Student: The target is a thioesterase superfamily protein from Oscillospiraceae, with the sequence MFKTKITVRYCEVDSMGVVHHSRYFPWFEVGRTEFFKTSGMSYREVEENDVLLPLLDCYCKFIKGAKYQDDVWIEVNLKKLGVAKCVFEYNVIRDDGELLATGYTTHGFTDRKFKPLNLLKKYPEIYACIKNLQSFNNEA

The starting minibinder is GKDEELFRIFDDLDSEGATLEDADKLEERMLELIREADELSPEEKEIEKDRYRDFLEGIREWKRENQ

Predicted structure:
């Protein structure tokens, strides 16, 4: 899977030095944003073409807490690609190999009024860039 | 609503048990939405019809590939 490194910052932890659960979705976003760049288009470039990818649904399973100064890896994959939405999946893995969390996010393909698009028909070049993410794997 | 329906339209077709009958129902639904769009303002009507036609074309392509 594609992966991005994050070092847990002091502002991300509670008084016991444990990462608050709300920080895992921002970490997913960091990983997803970096992964998306490998498509050949950034999120910004897609939005400049009047296509938005709003979040429709999200899920995170918290397995073990991360602590201040832990180094964690955010693994990201494009699990599903449809014409009107896609699903990214995530693992949060500490440097020692410990799995800390898993999850997914579902994103719609919309115009600027948040109306669903058949992206394949409306913007086939953008769809092709996103599809390139689907072939990415750990062996790439 | 209609937007949620459109986000899910291919979930049913991408499922393991999807049939041509399932696709026929979805095709009929898109044609209904296109007809209902005639009730919108002239400007909105064409935008919504074009959007629904893109989905309709996608369903028709699925049917051709799964015959």
């Amino acid at each position: 899977m594609f992966k991005t490194k994050i070092t847990v910052r002091y502002c991300e932890v509670d008084s016991m030095g444990v990462v608050h659960h709300s920080r895992y979705f921002p970490w997913f976003e960091v990983g997803r944003t970096e992964f998306f760049k490998t498509s050949g288009m950034s999120y910004r470039e897609v939005e400049e073409n009047d296509v938005l990818l709003p979040l429709l649904d999200c899920y995170c399973k918290f397995i073990k807490g991360a602590k201040y100064q832990d180094d964690v890896w955010i693994e990201v994959n494009l699990k599903k690609l449809g014409v009107a939405k896609c699903v990214f999946e995530y693992n949060v893995i500490r440097d020692d190999g410990e799995l800390l969390a898993t999850g997914y996010t579902t994103h719609g393909f919309t115009d600027r009024k948040f109306k669903p698009l058949n992206l394949l028909k409306k913007y086939p070049e953008i769809y092709a860039c996103i599809k390139n993410l689907q072939s990415f794997n750990n062996e790439a | 609503g209609k937007d949620e329906e459109l986000f899910r339209i291919f979930d049913d077709l991408d499922s393991e048990g999807a049939t041509l009958e399932d696709a026929d129902k979805l095709e009929e639904r898109m044609l209904e939405l296109i007809r209902e769009a005639d009730e919108l303002s002239p400007e909105e009507k064409e935008i919504e019809k074009d959007r629904y036609r893109d989905f309709l074309e996608g369903i028709r392509e699925w049917k051709r590939e799964n015959q």

Tutor: All structures and shifts in binding here are predictions, not measurements.

Student: The first candidate gives the binder phenylalanine in place of Leu6, glutamate in place of Asp11 and of Asp54, and aspartate in place of Gly58. How does it fare?

Tutor: It comes out far behind the starting design, our reference, and has no reliable predicted pose. In the reference, Leu6 rests on the target's Pro116, Asp11 forms a salt bridge with its Lys85, and Asp54 and Gly58 lie by its Asn118 and Lys121. No single change can be blamed.

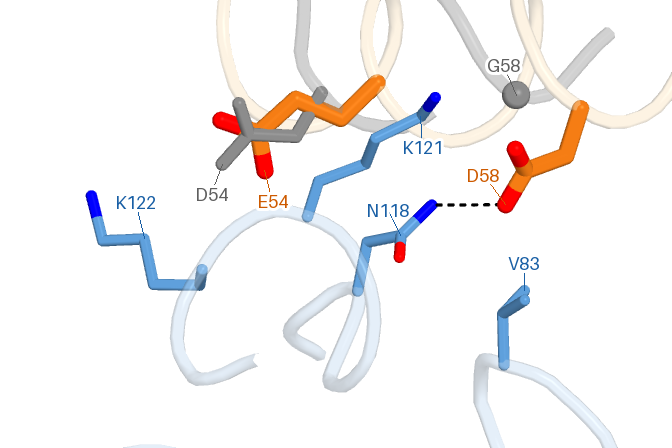
Glutamate in place of Asp54 and aspartate in place of Gly58 near the target's Asn118 and Lys121, with old side chains gray, new ones orange and target residues blue. These views use one predicted model apiece and draw its polar contacts as dashes; some don't hold up in repeat predictions, and the text doesn't count them.

Student: What about methionine in place of Leu6, tryptophan in place of Phe10, valine in place of Arg51 and arginine in place of Glu61?

Tutor: That scores far below the reference, without a dependable pose. Phe10 ordinarily leans on the target's Val83, Arg51 lies along its Lys115 and Pro116, and Glu61 pairs with its Lys121. Reversing that last charge could hurt, but the effects are entangled.

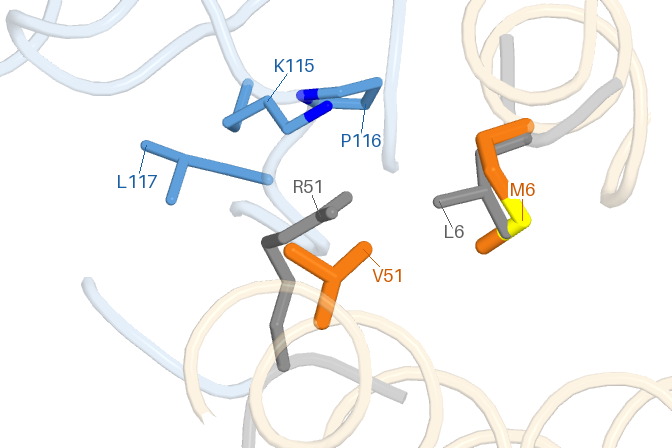
Valine in place of Arg51 and methionine in place of Leu6, by the target's Lys115 and Pro116.

Student: And glutamate in place of Arg51, alone?

Tutor: It falls far behind in the prediction, and its placement is uncertain. Arg51, on helix 3, sits near the target's positive Lys115, so an acid might seem suitable. But arginine also packs against that lysine and donates a hydrogen bond to the target's backbone at Pro116. Glutamate is shorter and cannot donate that bond, which may matter more.

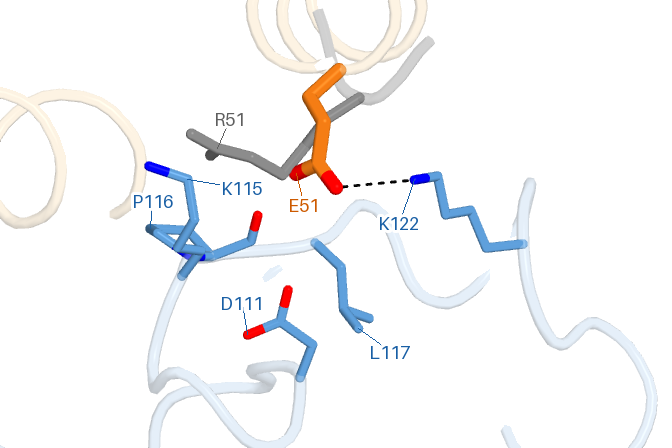
Glutamate in place of Arg51, with the target's Lys115, Pro116 and Leu117.

Student: How does glutamine in place of Arg51 do?

Tutor: It scores below the reference. Glutamine keeps the hydrogen bond to the target's Pro116 and removes the like-charge pairing, but stops packing on Lys115 and Pro116. That suggests arginine's long side chain contributes beyond its hydrogen bond.

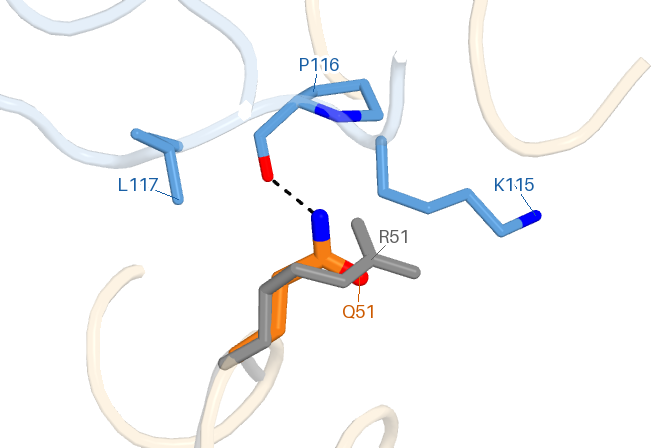
Glutamine in place of Arg51, beside the target's Lys115 and Pro116.

Student: Suppose we take leucine in place of Phe10, asparagine in place of Arg51, isoleucine in place of Phe55 and arginine in place of Glu57?

Tutor: The prediction puts that far behind, with no trustworthy binding arrangement. Two aromatic rings go, Arg51 is shortened, and the salt bridge from Glu57 to the target's Lys121 is given up. Any of these might contribute.

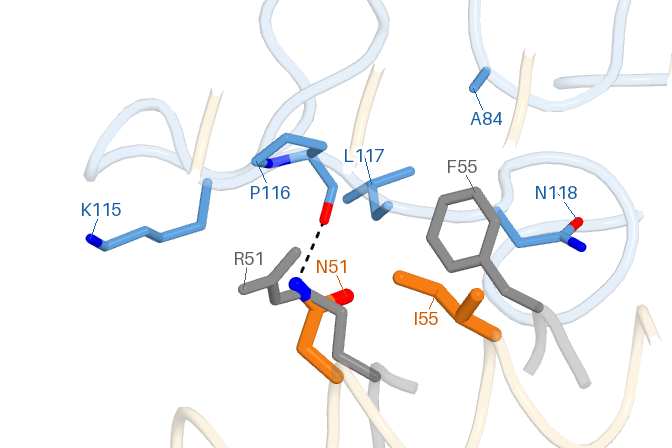
Asparagine in place of Arg51 and isoleucine in place of Phe55, near the target's Ala84, Pro116 and Asn118.

Student: What does aspartate in place of Phe55 do?

Tutor: It scores far below the reference, and no pose is convincing. Phe55, on helix 3, spreads over the target's Ala84, Pro116, Leu117 and Asn118. A small charged group probably cannot cover that largely nonpolar patch, and is costly to bury.

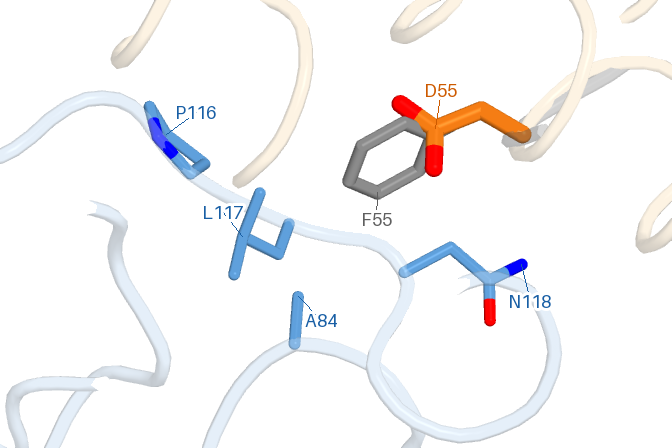
Aspartate in place of Phe55, laid onto the reference pose by the target's Ala84, Pro116, Leu117 and Asn118.

Student: And phenylalanine in place of Arg51?

Tutor: Far behind in the prediction, with its position on the target unresolved. A ring offers packing surface but cannot donate arginine's hydrogen bond to the target's Pro116, so bulk alone seems insufficient.

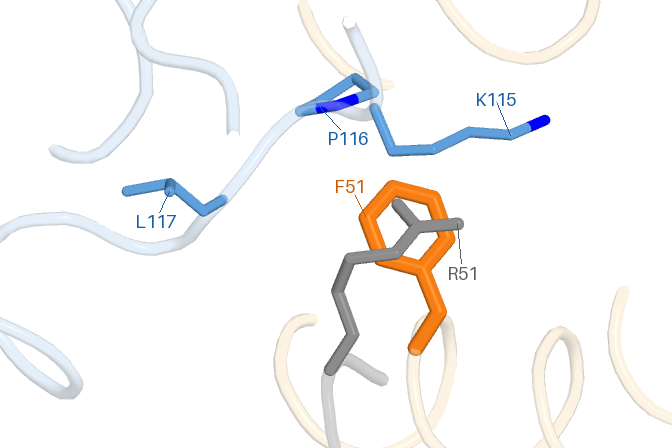
Phenylalanine in place of Arg51, near the target's Lys115, Pro116 and Leu117.

Student: What happens with leucine in place of Asp3, glutamine in place of Arg8, methionine in place of Phe10 and arginine in place of Asp54?

Tutor: The candidate scores far below the reference and lacks a credible pose. Asp3 had a salt bridge with the target's Lys115, while Arg8 only grazed its Lys85. Arginine at 54 would bring positive charge toward the target's Lys121, a possible cost that is not tested separately.

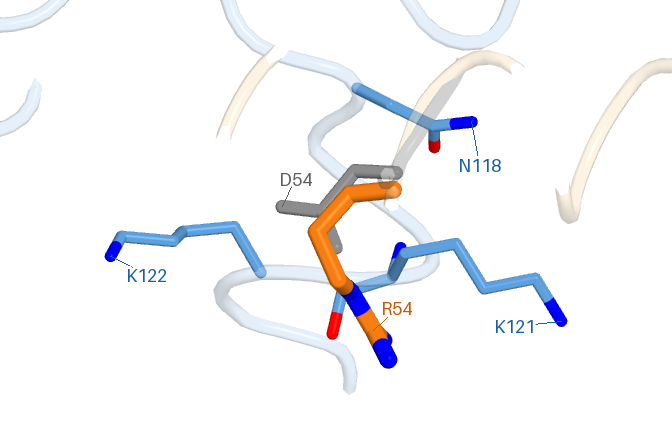
Arginine in place of Asp54, laid onto the reference pose near the target's Asn118, Lys121 and Lys122.

Student: How about threonine in place of Leu40?

Tutor: It comes out about level in the prediction. Neither residue at this binder loop position touches the target steadily. Arg51 is no longer close to the charge of the target's Lys115, with no evident benefit, and the reference stays.

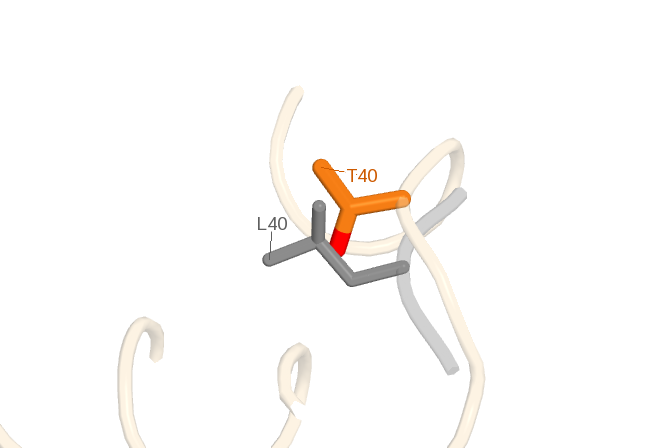
Threonine in place of Leu40, with no target residue near enough to draw.

Student: And leucine in place of Asp54?

Tutor: That lands far behind in the prediction, with no settled pose. Asp54 packs on the target's Lys121 and hydrogen-bonds through its own backbone to the target's Asn118. Leucine has the same backbone, so I infer that its branched, nonpolar side chain suits these polar surroundings poorly.

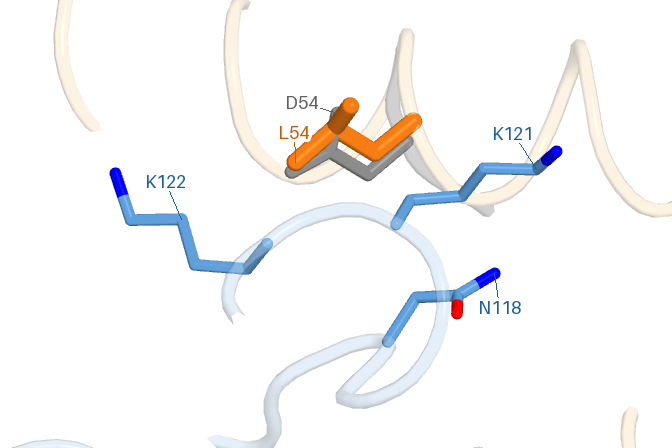
Leucine in place of Asp54, laid onto the reference pose beside the target's Asn118 and Lys121.

Student: What about serine in place of Phe55?

Tutor: It scores far below the reference, again without a reliable pose. Serine is neutral, so aspartate's charge is unlikely to be the whole explanation at this position. Both lack the broad ring that covers the target's Ala84 and Pro116.

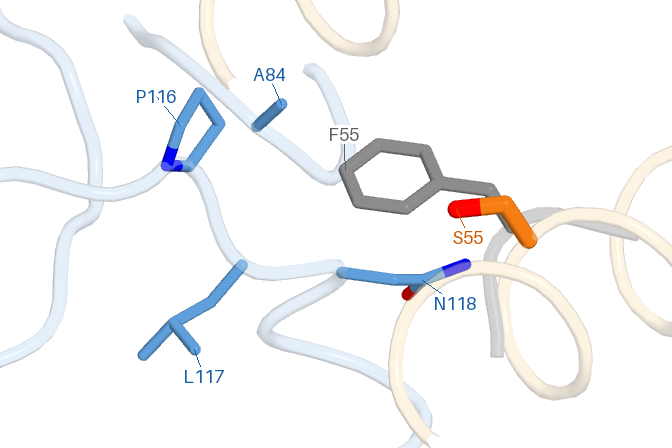
Serine in place of Phe55, laid onto the reference pose by the target's Ala84, Pro116, Leu117 and Asn118.

Student: How does aspartate in place of Glu61 fare?

Tutor: It comes out ahead in the prediction and becomes the reference. Both acids form a salt bridge from helix 3 to the target's Lys121, so the contacts do not explain the gain. A shorter side chain may lose less freedom on pairing, but that is conjecture.

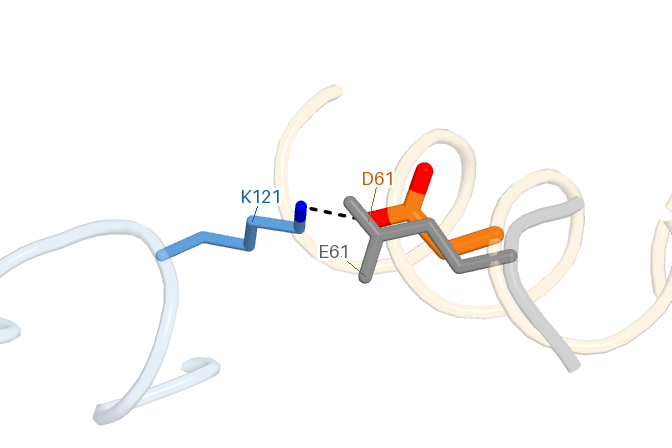
Aspartate in place of Glu61, with the target's Lys121.

Student: Keeping Asp61, what about tyrosine in place of Phe7, glutamate in place of Asp14 and of Ile47, and serine in place of Gly58?

Tutor: This scores above the reference and replaces it, so all four changes carry forward. On helix 1, Tyr7 still packs on the target's Leu56, Ala84, Gly108 and Pro116, and trades Thr110 for Lys85. Positions 14 and 47 had no steady contact before. Now the longer Glu14 reaches the target's Gly82 and hydrogen-bonds to its backbone at Val83, while Glu47 forms a salt bridge with its Lys113.

Ser58 supplies a hydrogen bond to the target's Asn118, which glycine only brushed. Asp54 also gains packing on that asparagine, and Phe55 extends to the target's Val83. Added polar contacts around a preserved aromatic center plausibly explain the gain, though the credit belongs to the set.

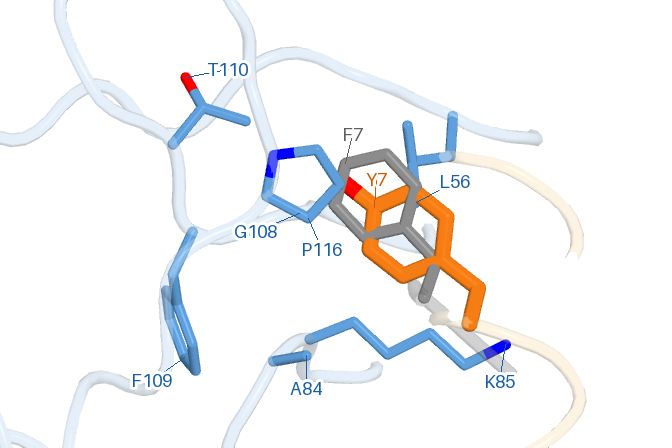
Tyrosine in place of Phe7, among the target's Leu56, Ala84, Lys85, Gly108 and Pro116.

Student: From there, what about glutamate in place of Asp3, valine in place of Phe10 and of Phe55, and asparagine in place of Asp54?

Tutor: It comes out far behind in the prediction. The binder shifts on the target: Val10 moves from Val83 to Ala84 and Asn118, Asn54 moves to Lys115, and Val55 keeps only Pro116. The binder's Glu14 and Glu47 lose their partners. Shrinking two rings may let the helices slide, although neither change is isolated.

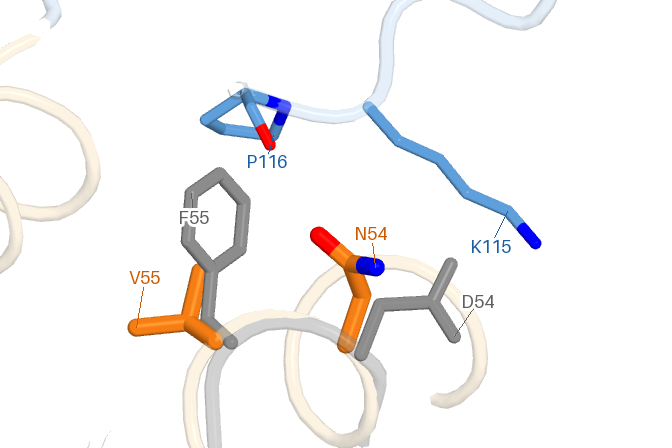
Valine in place of Phe55 and asparagine in place of Asp54 by the target's Lys115 and Pro116, with the old binder laid onto the new pose.

Student: And leucine in place of Phe55, by itself?

Tutor: It scores far below the reference. Leucine touches the target's Asn118 but loses its Val83, Ala84, Pro116 and Leu117, and the neighboring Asp54 stops packing on Asn118. Being hydrophobic is apparently not enough, and the ring's size and flatness seem to matter.

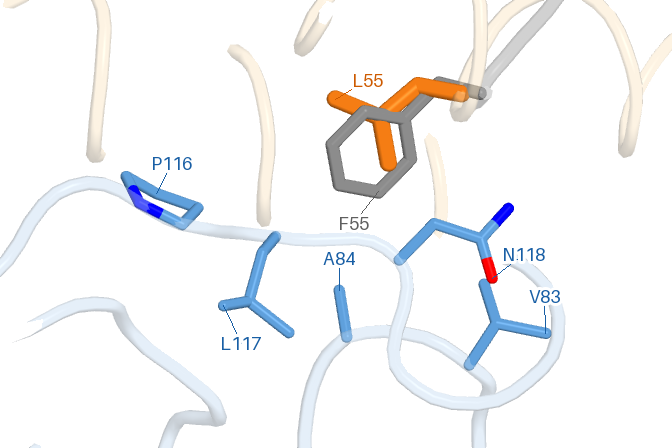
Leucine in place of Phe55, with the target's Val83, Ala84, Pro116, Leu117 and Asn118.

Student: What of phenylalanine in place of Tyr7, tyrosine in place of Phe10, alanine in place of Arg51 and glutamine in place of Glu57?

Tutor: Together they fall far behind in the prediction. The rings at 7 and 10 keep similar partners, but Ala51 hardly reaches the target's Pro116, and Gln57 rests on its Lys121 without a salt bridge. Glu14 loses its contacts, and Phe55 leaves the target's Pro116. Trouble at 51 would fit the earlier single changes, but is unproven here.

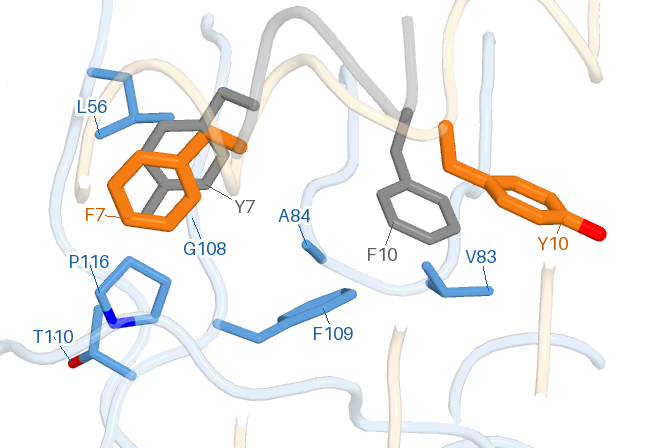
Phenylalanine in place of Tyr7 and tyrosine in place of Phe10, near the target's Leu56, Val83, Ala84 and Pro116.

Student: How does glutamine in place of Asp54 do?

Tutor: It scores about the same as the reference, which keeps Asp54. Gln54 retains the backbone hydrogen bond to the target's Asn118 and the packing on its Lys121, and now leans on Lys122 instead of Asn118. Negative charge seems dispensable here. Given leucine's result on the earlier reference, polarity may be what counts.

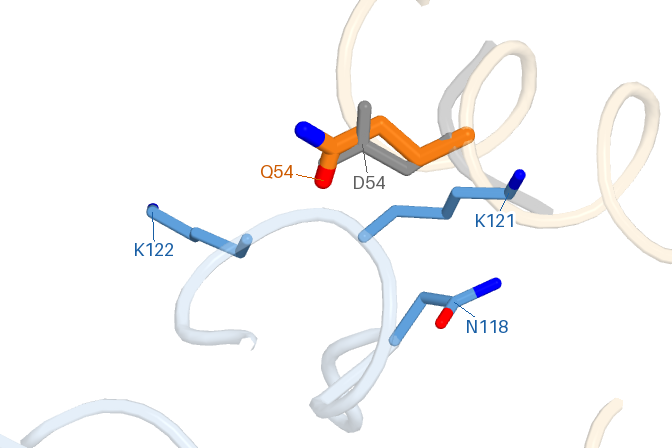
Glutamine in place of Asp54, with the target's Asn118, Lys121 and Lys122.

Student: Suppose we use phenylalanine in place of Tyr7 and of Arg51, methionine in place of Phe10, and isoleucine in place of Glu47?

Tutor: The prediction leaves it far behind. Phe7 and Met10 keep most of the old packing, but Ile47 loses the salt bridge to the target's Lys113. Phe51 touches the target's Lys115 and Leu117 and makes no hydrogen bond to its Pro116. New salt bridges, from the binder's Asp11 and Glu48 to the target's Lys80 and Lys115 respectively, apparently do not compensate.

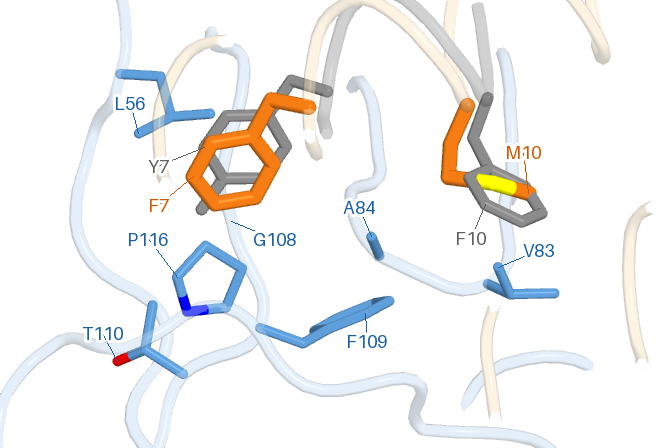
Phenylalanine in place of Tyr7 and methionine in place of Phe10, near the target's Leu56, Val83, Ala84 and Pro116.

Student: And isoleucine in place of Leu6, alanine in place of Glu14 and of Glu57, and tyrosine in place of Arg51?

Tutor: That scores far below the reference. Tyr51 preserves arginine's packing and its hydrogen bond to the target's Pro116, but Ile6 only skims that proline, and the alanines give up the glutamates' polar contacts. Glu47 loses its salt bridge while Glu48 gains one, and Phe55 slips off the target's Ala84 and Pro116. With so much lost elsewhere, tyrosine itself cannot be judged.

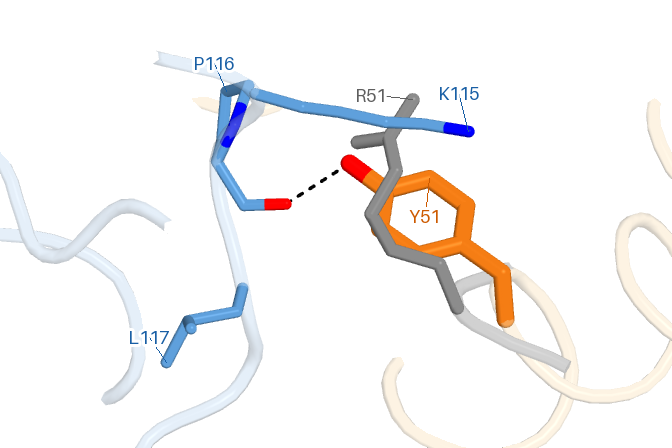
Tyrosine in place of Arg51, beside the target's Lys115, Pro116 and Leu117.

Student: Which design is best overall?

Tutor: The one carrying Tyr7, Glu14, Glu47, Ser58 and Asp61. It comes out far ahead of the start in the prediction, with a confidently modelled interface, and its sequence is GKDEELYRIFDDLESEGATLEDADKLEERMLELIREADELSPEEKEEEKDRYRDFLESIRDWKRENQ

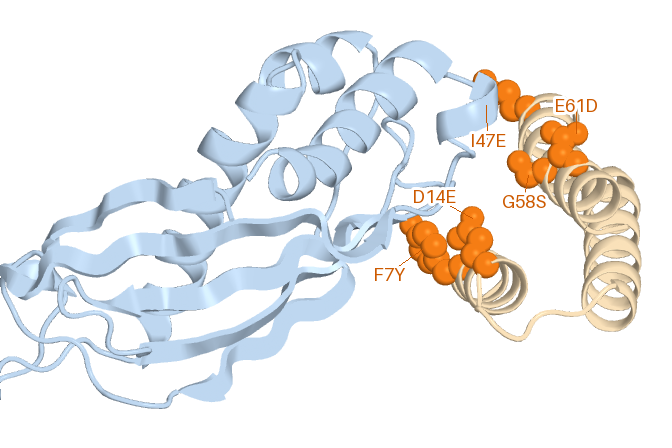
The whole final complex, with the target pale blue, the binder pale orange and side chains that differ from the start as orange spheres.

Student: So what does this target want from a binder?

Tutor: The predictions favor helices 1 and 3 presenting aromatic side chains to the target's patch around Val83, Ala84 and Pro116. The evidence is firmest for Phe55, and for Arg51, which combines long reach with a hydrogen bond to the target's backbone. Tyr7, Phe10 and Leu6 complete the packing, though they are never changed singly.

Around that center, the favored design pairs acids with target lysines: Asp11 with Lys85, Glu47 with Lys113, and Glu57 and Asp61 with Lys121. Glu14 and Ser58 add hydrogen bonds, and position 54 accepts aspartate or glutamine. The predictions argue against smaller side chains at 55, leucine at 54, and replacing Arg51 just because a target lysine is nearby.